The target is a DUF4352 domain-containing protein from Amycolatopsis.

Target sequence: MARQSVDTQQVTLTGTDAGGTSPTAEGDIVDTGGTVFLLVSNTGASPATVTVQSQATYYGLDVEDLAVSVPAGATRAIGPLITEPFGFPASDANYKRAFVDYTGTVADLKRSVLSLT

Starting antibody Fv, with heavy chain (HC) and light chain (LC) each numbered sequentially: VH: EVQLLESGGGVVQPGGSLRLSCAASGFLLSTKGMNWVRQAPGRGLEWVSAIDRNGGDTYYADSVKGRFTISRDNSKNTLYLQMNSLRAEDTAVYYCAKRPSVSLFDPDPTDSGYWGQGTLVTVSS VL: DIVMTQSPLSLPVTPGEPASISCRSSQSLLYSKDIPGLDWYLQKPGQSPQLLIYLASNRASGVPDRFSGSGSGTDFTLKISRVEAEDVGVYYCMQRLQYPRTFGQGTRLEIK

Every structure and binding change here is a computational prediction, and none has been measured.

We begin with LC Pro36→Ala in CDR-L1, and computed binding goes up. Neither side chain makes a steady contact with the target, so contacts don't explain the gain, though removing proline may relax the loop. This variant becomes the template, the best design so far, on which we build.

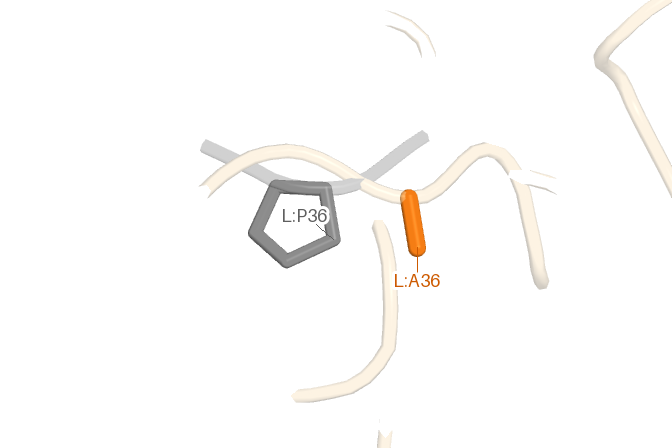
LC Pro36→Ala, with no target residue close enough to draw; close-ups show old side chains in gray, new ones in orange and target residues in blue. In every panel, a dashed line is a polar contact in that particular model; the text counts only contacts that most of the models share.

Next is HC Leu104→Asp in CDR-H3, and the predicted effect is negative. Leucine lies against target Val63, Leu66, Pro85 and Phe86, whereas aspartate only grazes Val63. Contacts from the same loop to target Tyr58 and Glu64 also disappear. This hydrophobic patch probably offers a charged group little in exchange for its lost water. We keep leucine.

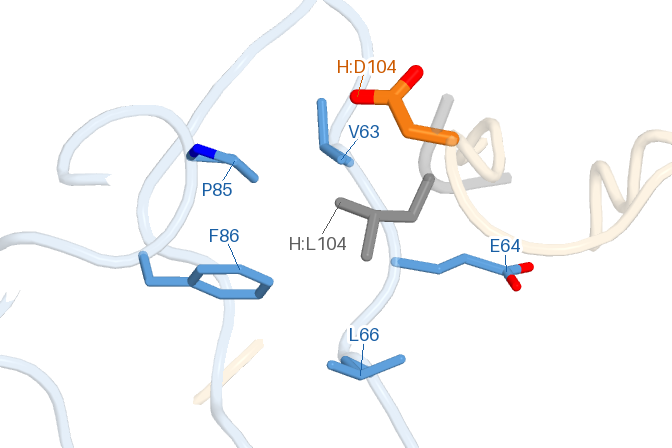
HC Leu104→Asp with target Val63, Glu64, Leu66, Pro85 and Phe86.

HC Ser101→Arg together with HC Leu104→Met is computed to be strongly unfavorable. The complex cannot be placed reliably, so we have no new contacts to read. In the template, the serine touches target Asp62 and hydrogen-bonds to Glu64. Arginine suits those acids in charge but may be too large, although methionine could also be responsible.

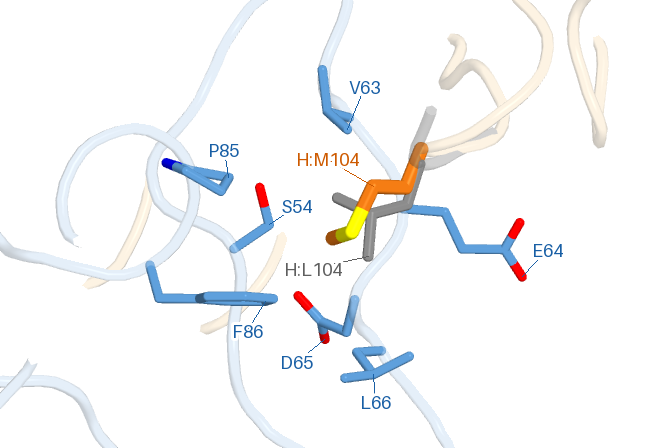
HC Leu104→Met with target Val63, Leu66, Pro85, Phe86 and their neighbors.

With HC Arg99→His and HC Leu104→Asn, computed binding drops sharply. Again there is no trustworthy pose. Histidine, shorter and mostly neutral, is a poor substitute in the arginine's salt bridge to target Asp62, and asparagine brings a polar group to the hydrophobic patch. Either could hurt, and we take neither.

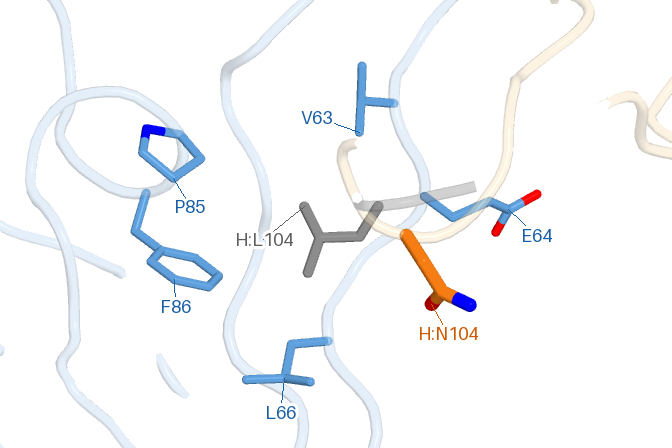
HC Leu104→Asn with target Val63, Glu64, Leu66, Pro85 and Phe86.

Now we pair HC Gly33→Ser in CDR-H1 with LC Ser32→Glu in CDR-L1, and computed binding is essentially unchanged. The new serine keeps the backbone hydrogen bond to target Asp62 and adds one from its side chain. The glutamate rests against target Tyr59 and hydrogen-bonds to it, while HC Arg99 loses its packing against Asp62. Extra bonds bring no net gain here, and the template stands.

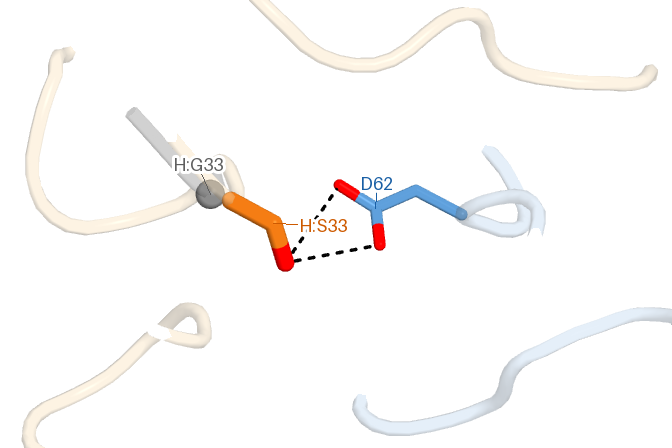
HC Gly33→Ser with target Asp62.

For HC Thr110→Asn with LC Tyr31→Asn, the predicted effect is strongly negative. The threonine had hydrogen-bonded to target Glu64, and the tyrosine had lain against target Tyr59 and bonded to its backbone. Asparagine can make hydrogen bonds but lacks a ring's broad surface. With no dependable pose, we cannot divide the blame.

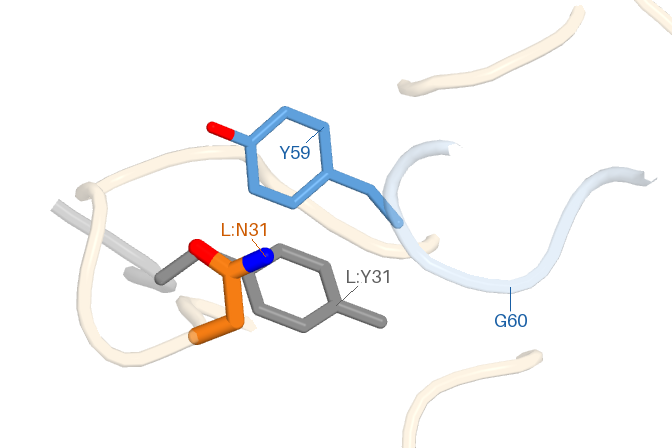
LC Tyr31→Asn with target Tyr59 and Gly60.

HC Ser101→Tyr and HC Pro107→Trp, both in CDR-H3, send computed binding far down. The pose is too uncertain to interpret. Two large rings replace a serine beside target Asp62 and Glu64 and a proline against target Tyr58, so crowding or a distorted loop is plausible. Both original residues stay.

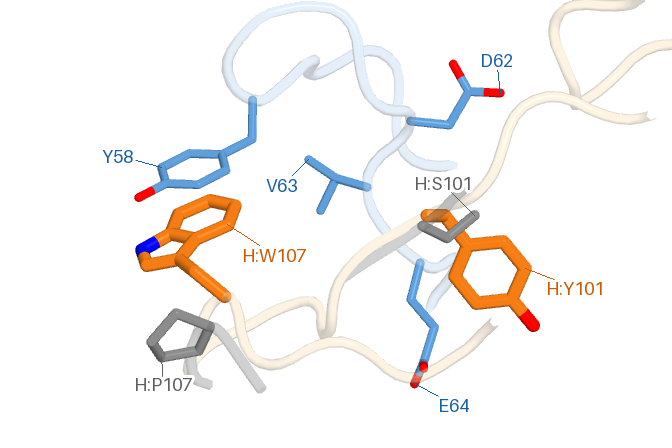
HC Ser101→Tyr and Pro107→Trp with target Tyr58, Asp62, Val63 and Glu64.

The combination of HC Arg99→Glu and LC Tyr31→Asp is computed to be unfavorable. Glutamate only brushes target Gly60 through Asp62, and the salt bridges to Asp62 from both HC Arg99 and HC Arg53 are gone. The new aspartate still touches target Tyr59. Putting an acid beside an acid is a likely cost, though this pair doesn't isolate it.

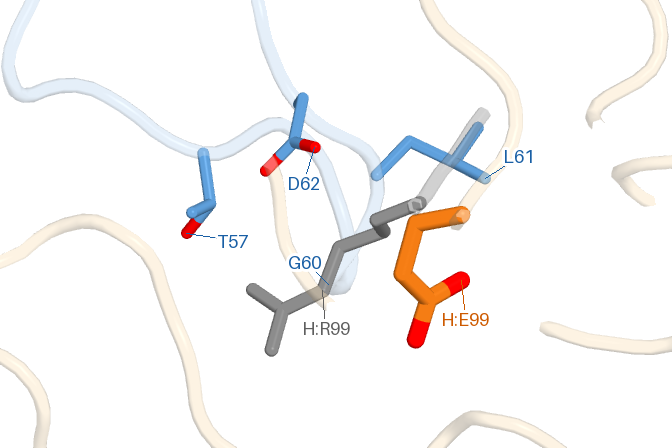
HC Arg99→Glu with target Thr57, Gly60, Leu61 and Asp62.

Then come HC Asn54→Tyr in CDR-H2 and LC Lys33→Asp in CDR-L1, and the predicted effect is positive. Asparagine had hydrogen-bonded to target Gln53 and Gln55 and touched Phe88. Tyrosine instead lies against Gln53 and Asp65 and bonds to Asp65. Where lysine had no lasting contact, aspartate touches and hydrogen-bonds to target Tyr59, and LC Arg96 gains a bond to that residue's backbone. Either mutation may contribute, and both enter the template.

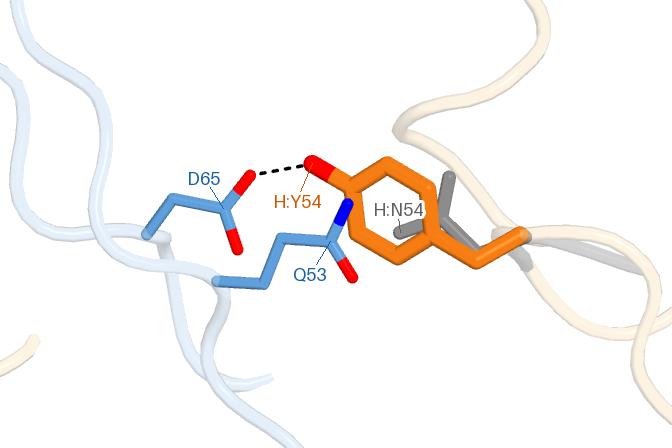
HC Asn54→Tyr with target Gln53 and Asp65, the old binder laid onto the new pose.

HC Arg53→Lys with LC Gln98→Glu leaves computed binding about level. Lysine preserves the salt bridge to target Asp65 and the bond to the Val63 backbone, and trades contact with Asp62 for a bond to the Ser54 backbone. LC position 98 stays clear of the target. Either positive side chain seems workable at HC 53, and we leave the template alone.

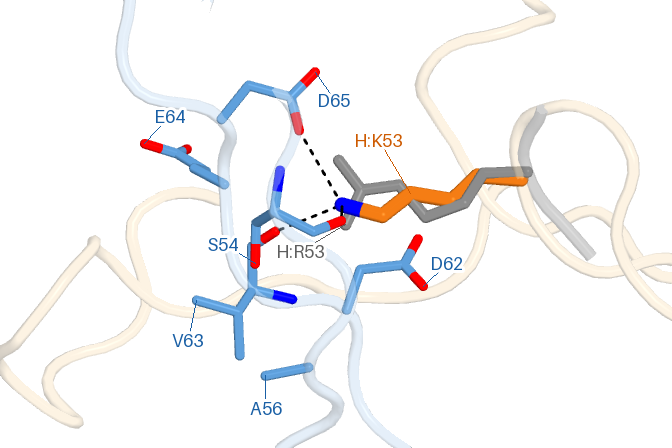
HC Arg53→Lys with target Ser54, Ala56 and Asp62 through Asp65.

When we combine HC Val102→Thr and LC Tyr31→Leu, computed binding falls steeply. Threonine keeps valine's backbone bonds to target Asp62 and Glu64 and still touches Leu61, but loses Tyr58 and Val63, perhaps because a hydroxyl suits that nonpolar spot poorly. Leucine touches target Tyr59 but cannot make the tyrosine's hydrogen bond, and LC Asp33 loses Tyr59 altogether. We discard the pair.

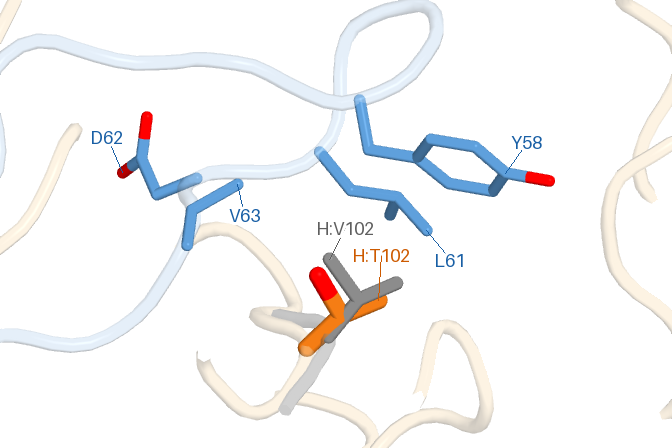
HC Val102→Thr with target Tyr58, Leu61, Asp62 and Val63.

The predicted effect of HC Pro100→Asp with LC Tyr31→Glu is negative. Aspartate retains the backbone bond to target Asp62 but gives up proline's packing against Leu61. Glutamate touches target Tyr59 without bonding to its backbone. Both add negative charge near an acidic stretch of the target, which may compound the losses, and neither is kept.

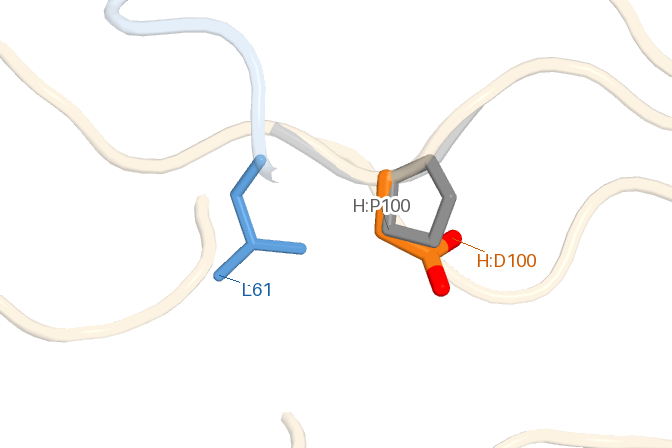
HC Pro100→Asp with target Leu61.

HC Phe105→Arg, alongside LC Arg96→Lys in CDR-L3, is computed to be unfavorable. The phenylalanine only skimmed target Leu66, and its replacement finds no steady partner. Lysine keeps the bond to the target's Tyr59 backbone but no longer lies against Gly60 and Leu61, suggesting that arginine offers shape as well as charge. HC Leu104 also loses target Pro85. The template holds.

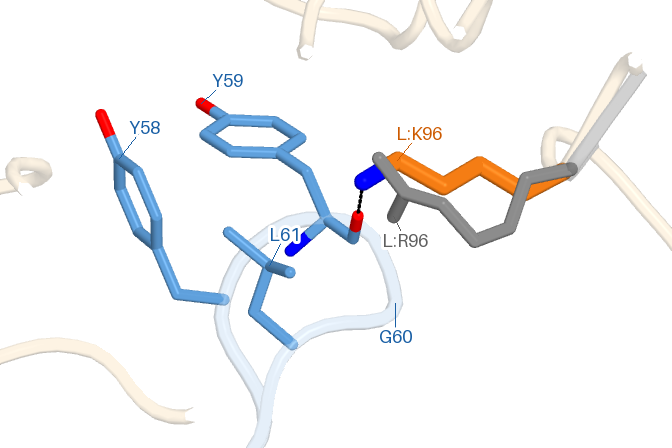
LC Arg96→Lys with target Tyr58, Tyr59, Gly60 and Leu61.

We return to HC Gly33→Ser, now with HC Ser103→Ala, and computed binding goes up. Serine again adds a hydrogen bond to target Asp62, while position 103 only grazes target Val63 and Glu64 before and after. The new bond is a tempting explanation, but it brought no gain with a different partner mutation and template, so alanine may matter too. Both are carried forward.

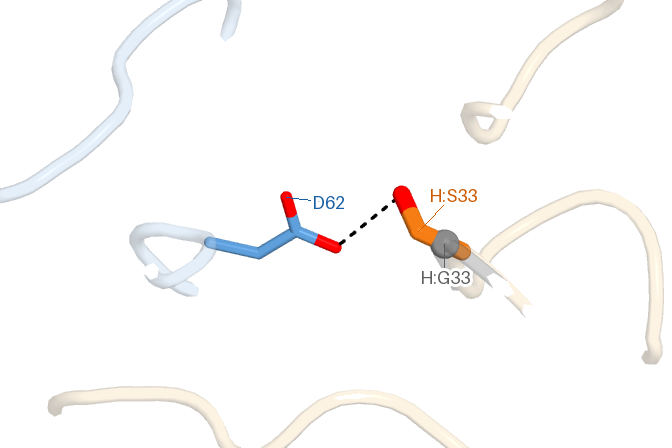
HC Gly33→Ser with target Asp62.

For HC Tyr54→Asn with LC Leu55→Phe in CDR-L2, the predicted effect is very negative. Asparagine recovers its bonds to target Gln53 and Gln55 but gives up Asp65. Phenylalanine adds target Leu61 to leucine's contacts with Tyr58 and Tyr59, yet LC Tyr54 loses Leu61 and HC Ser101 loses its bond to target Glu64. The larger ring may displace its neighbors, or the reversion may be the cost. We adopt neither.

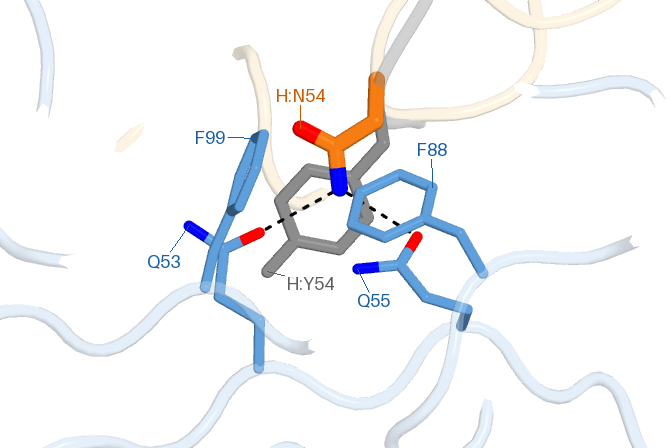
HC Tyr54→Asn with target Gln53, Gln55, Phe88 and Phe99, the old binder laid onto the new pose.

With HC Ser33→Val alone, computed binding goes down. Valine keeps the backbone bond to target Asp62 but replaces the hydroxyl's bond with simple packing, and new contacts to target Gly60 and Glu64 elsewhere don't compensate. That carboxylate apparently prefers a small or hydrogen-bonding neighbor to a branched, nonpolar one. Serine stays.

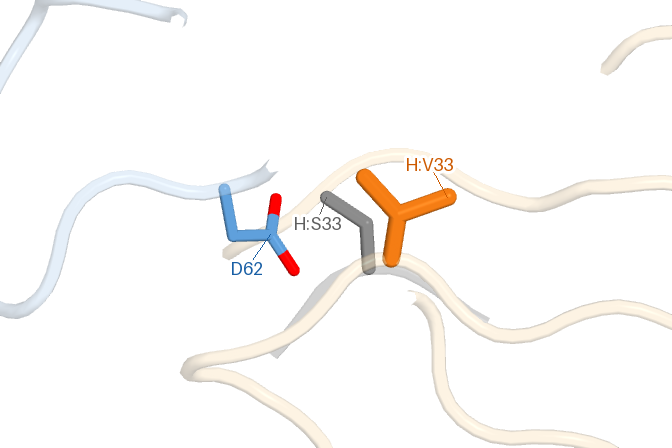
HC Ser33→Val with target Asp62.

HC Asp111→Thr with LC Asp33→Leu is computed to be highly unfavorable. Neither new residue holds a contact, so we lose a glancing touch on target Glu64 and both the packing and the hydrogen bond of LC Asp33 with target Tyr59. HC Arg53 also loses its salt bridge to target Asp62. The Tyr59 bond may matter, but HC Asp111 could be supporting its own loop. The template is unchanged.

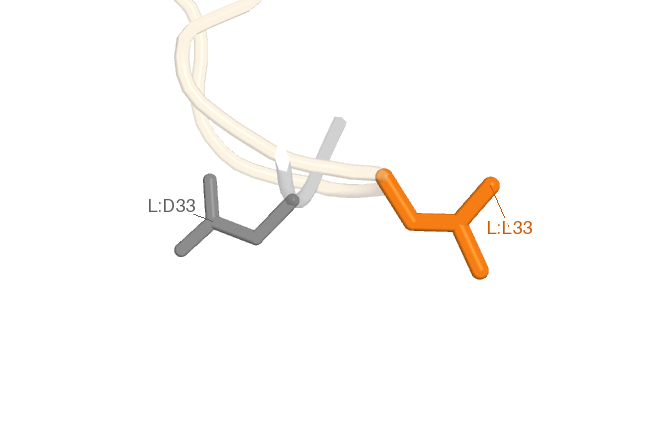
LC Asp33→Leu, the old binder laid onto the new pose, with no target residue close enough to draw.

The best design therefore carries HC Gly33→Ser, Asn54→Tyr and Ser103→Ala, with LC Lys33→Asp and Pro36→Ala. Its computed binding is far above that of the start, and its predicted interface is moderately confident.

Final sequence: VH: EVQLLESGGGVVQPGGSLRLSCAASGFLLSTKSMNWVRQAPGRGLEWVSAIDRYGGDTYYADSVKGRFTISRDNSKNTLYLQMNSLRAEDTAVYYCAKRPSVALFDPDPTDSGYWGQGTLVTVSS VL: DIVMTQSPLSLPVTPGEPASISCRSSQSLLYSDDIAGLDWYLQKPGQSPQLLIYLASNRASGVPDRFSGSGSGTDFTLKISRVEAEDVGVYYCMQRLQYPRTFGQGTRLEIK

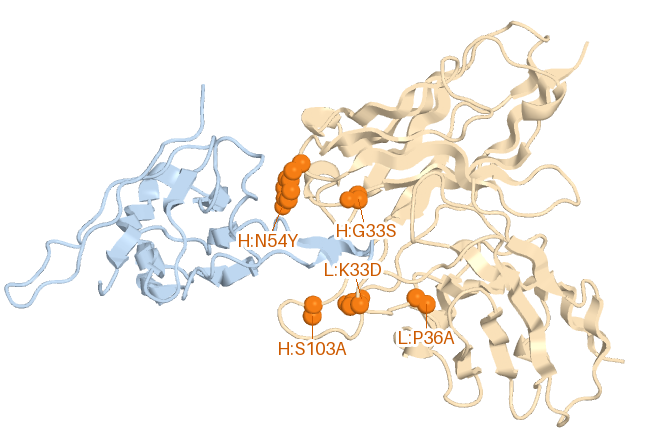
The final complex, with the target in pale blue, the binder in pale orange and side chains that differ from the start as orange spheres.

So what does this target want? The predictions favor a binder that grips the stretch from Tyr58 to Leu66, with CDR-H3 pairing backbone to backbone with target Asp62 and Glu64. For the target's acids, Asp62, Glu64 and Asp65, they favor positive charge at HC 53 and 99, small hydroxyl side chains at HC 33, 101 and 110, and tyrosine at HC 54.

For the nonpolar surfaces, they favor HC Pro100, Val102 and Pro107 around target Tyr58, Leu61 and Val63, and HC Leu104 against target Leu66, Pro85 and Phe86. Around target Tyr59 through Leu61, they favor LC Tyr31, Asp33, Leu55 and Arg96.

They disfavor charge at HC 104 and valine at HC 33. More tentatively, since the evidence comes from paired mutations, they argue against acids facing target Asp62, bulky side chains at HC 101 and 107, added polarity at HC 102, and giving up the tyrosine at LC 31.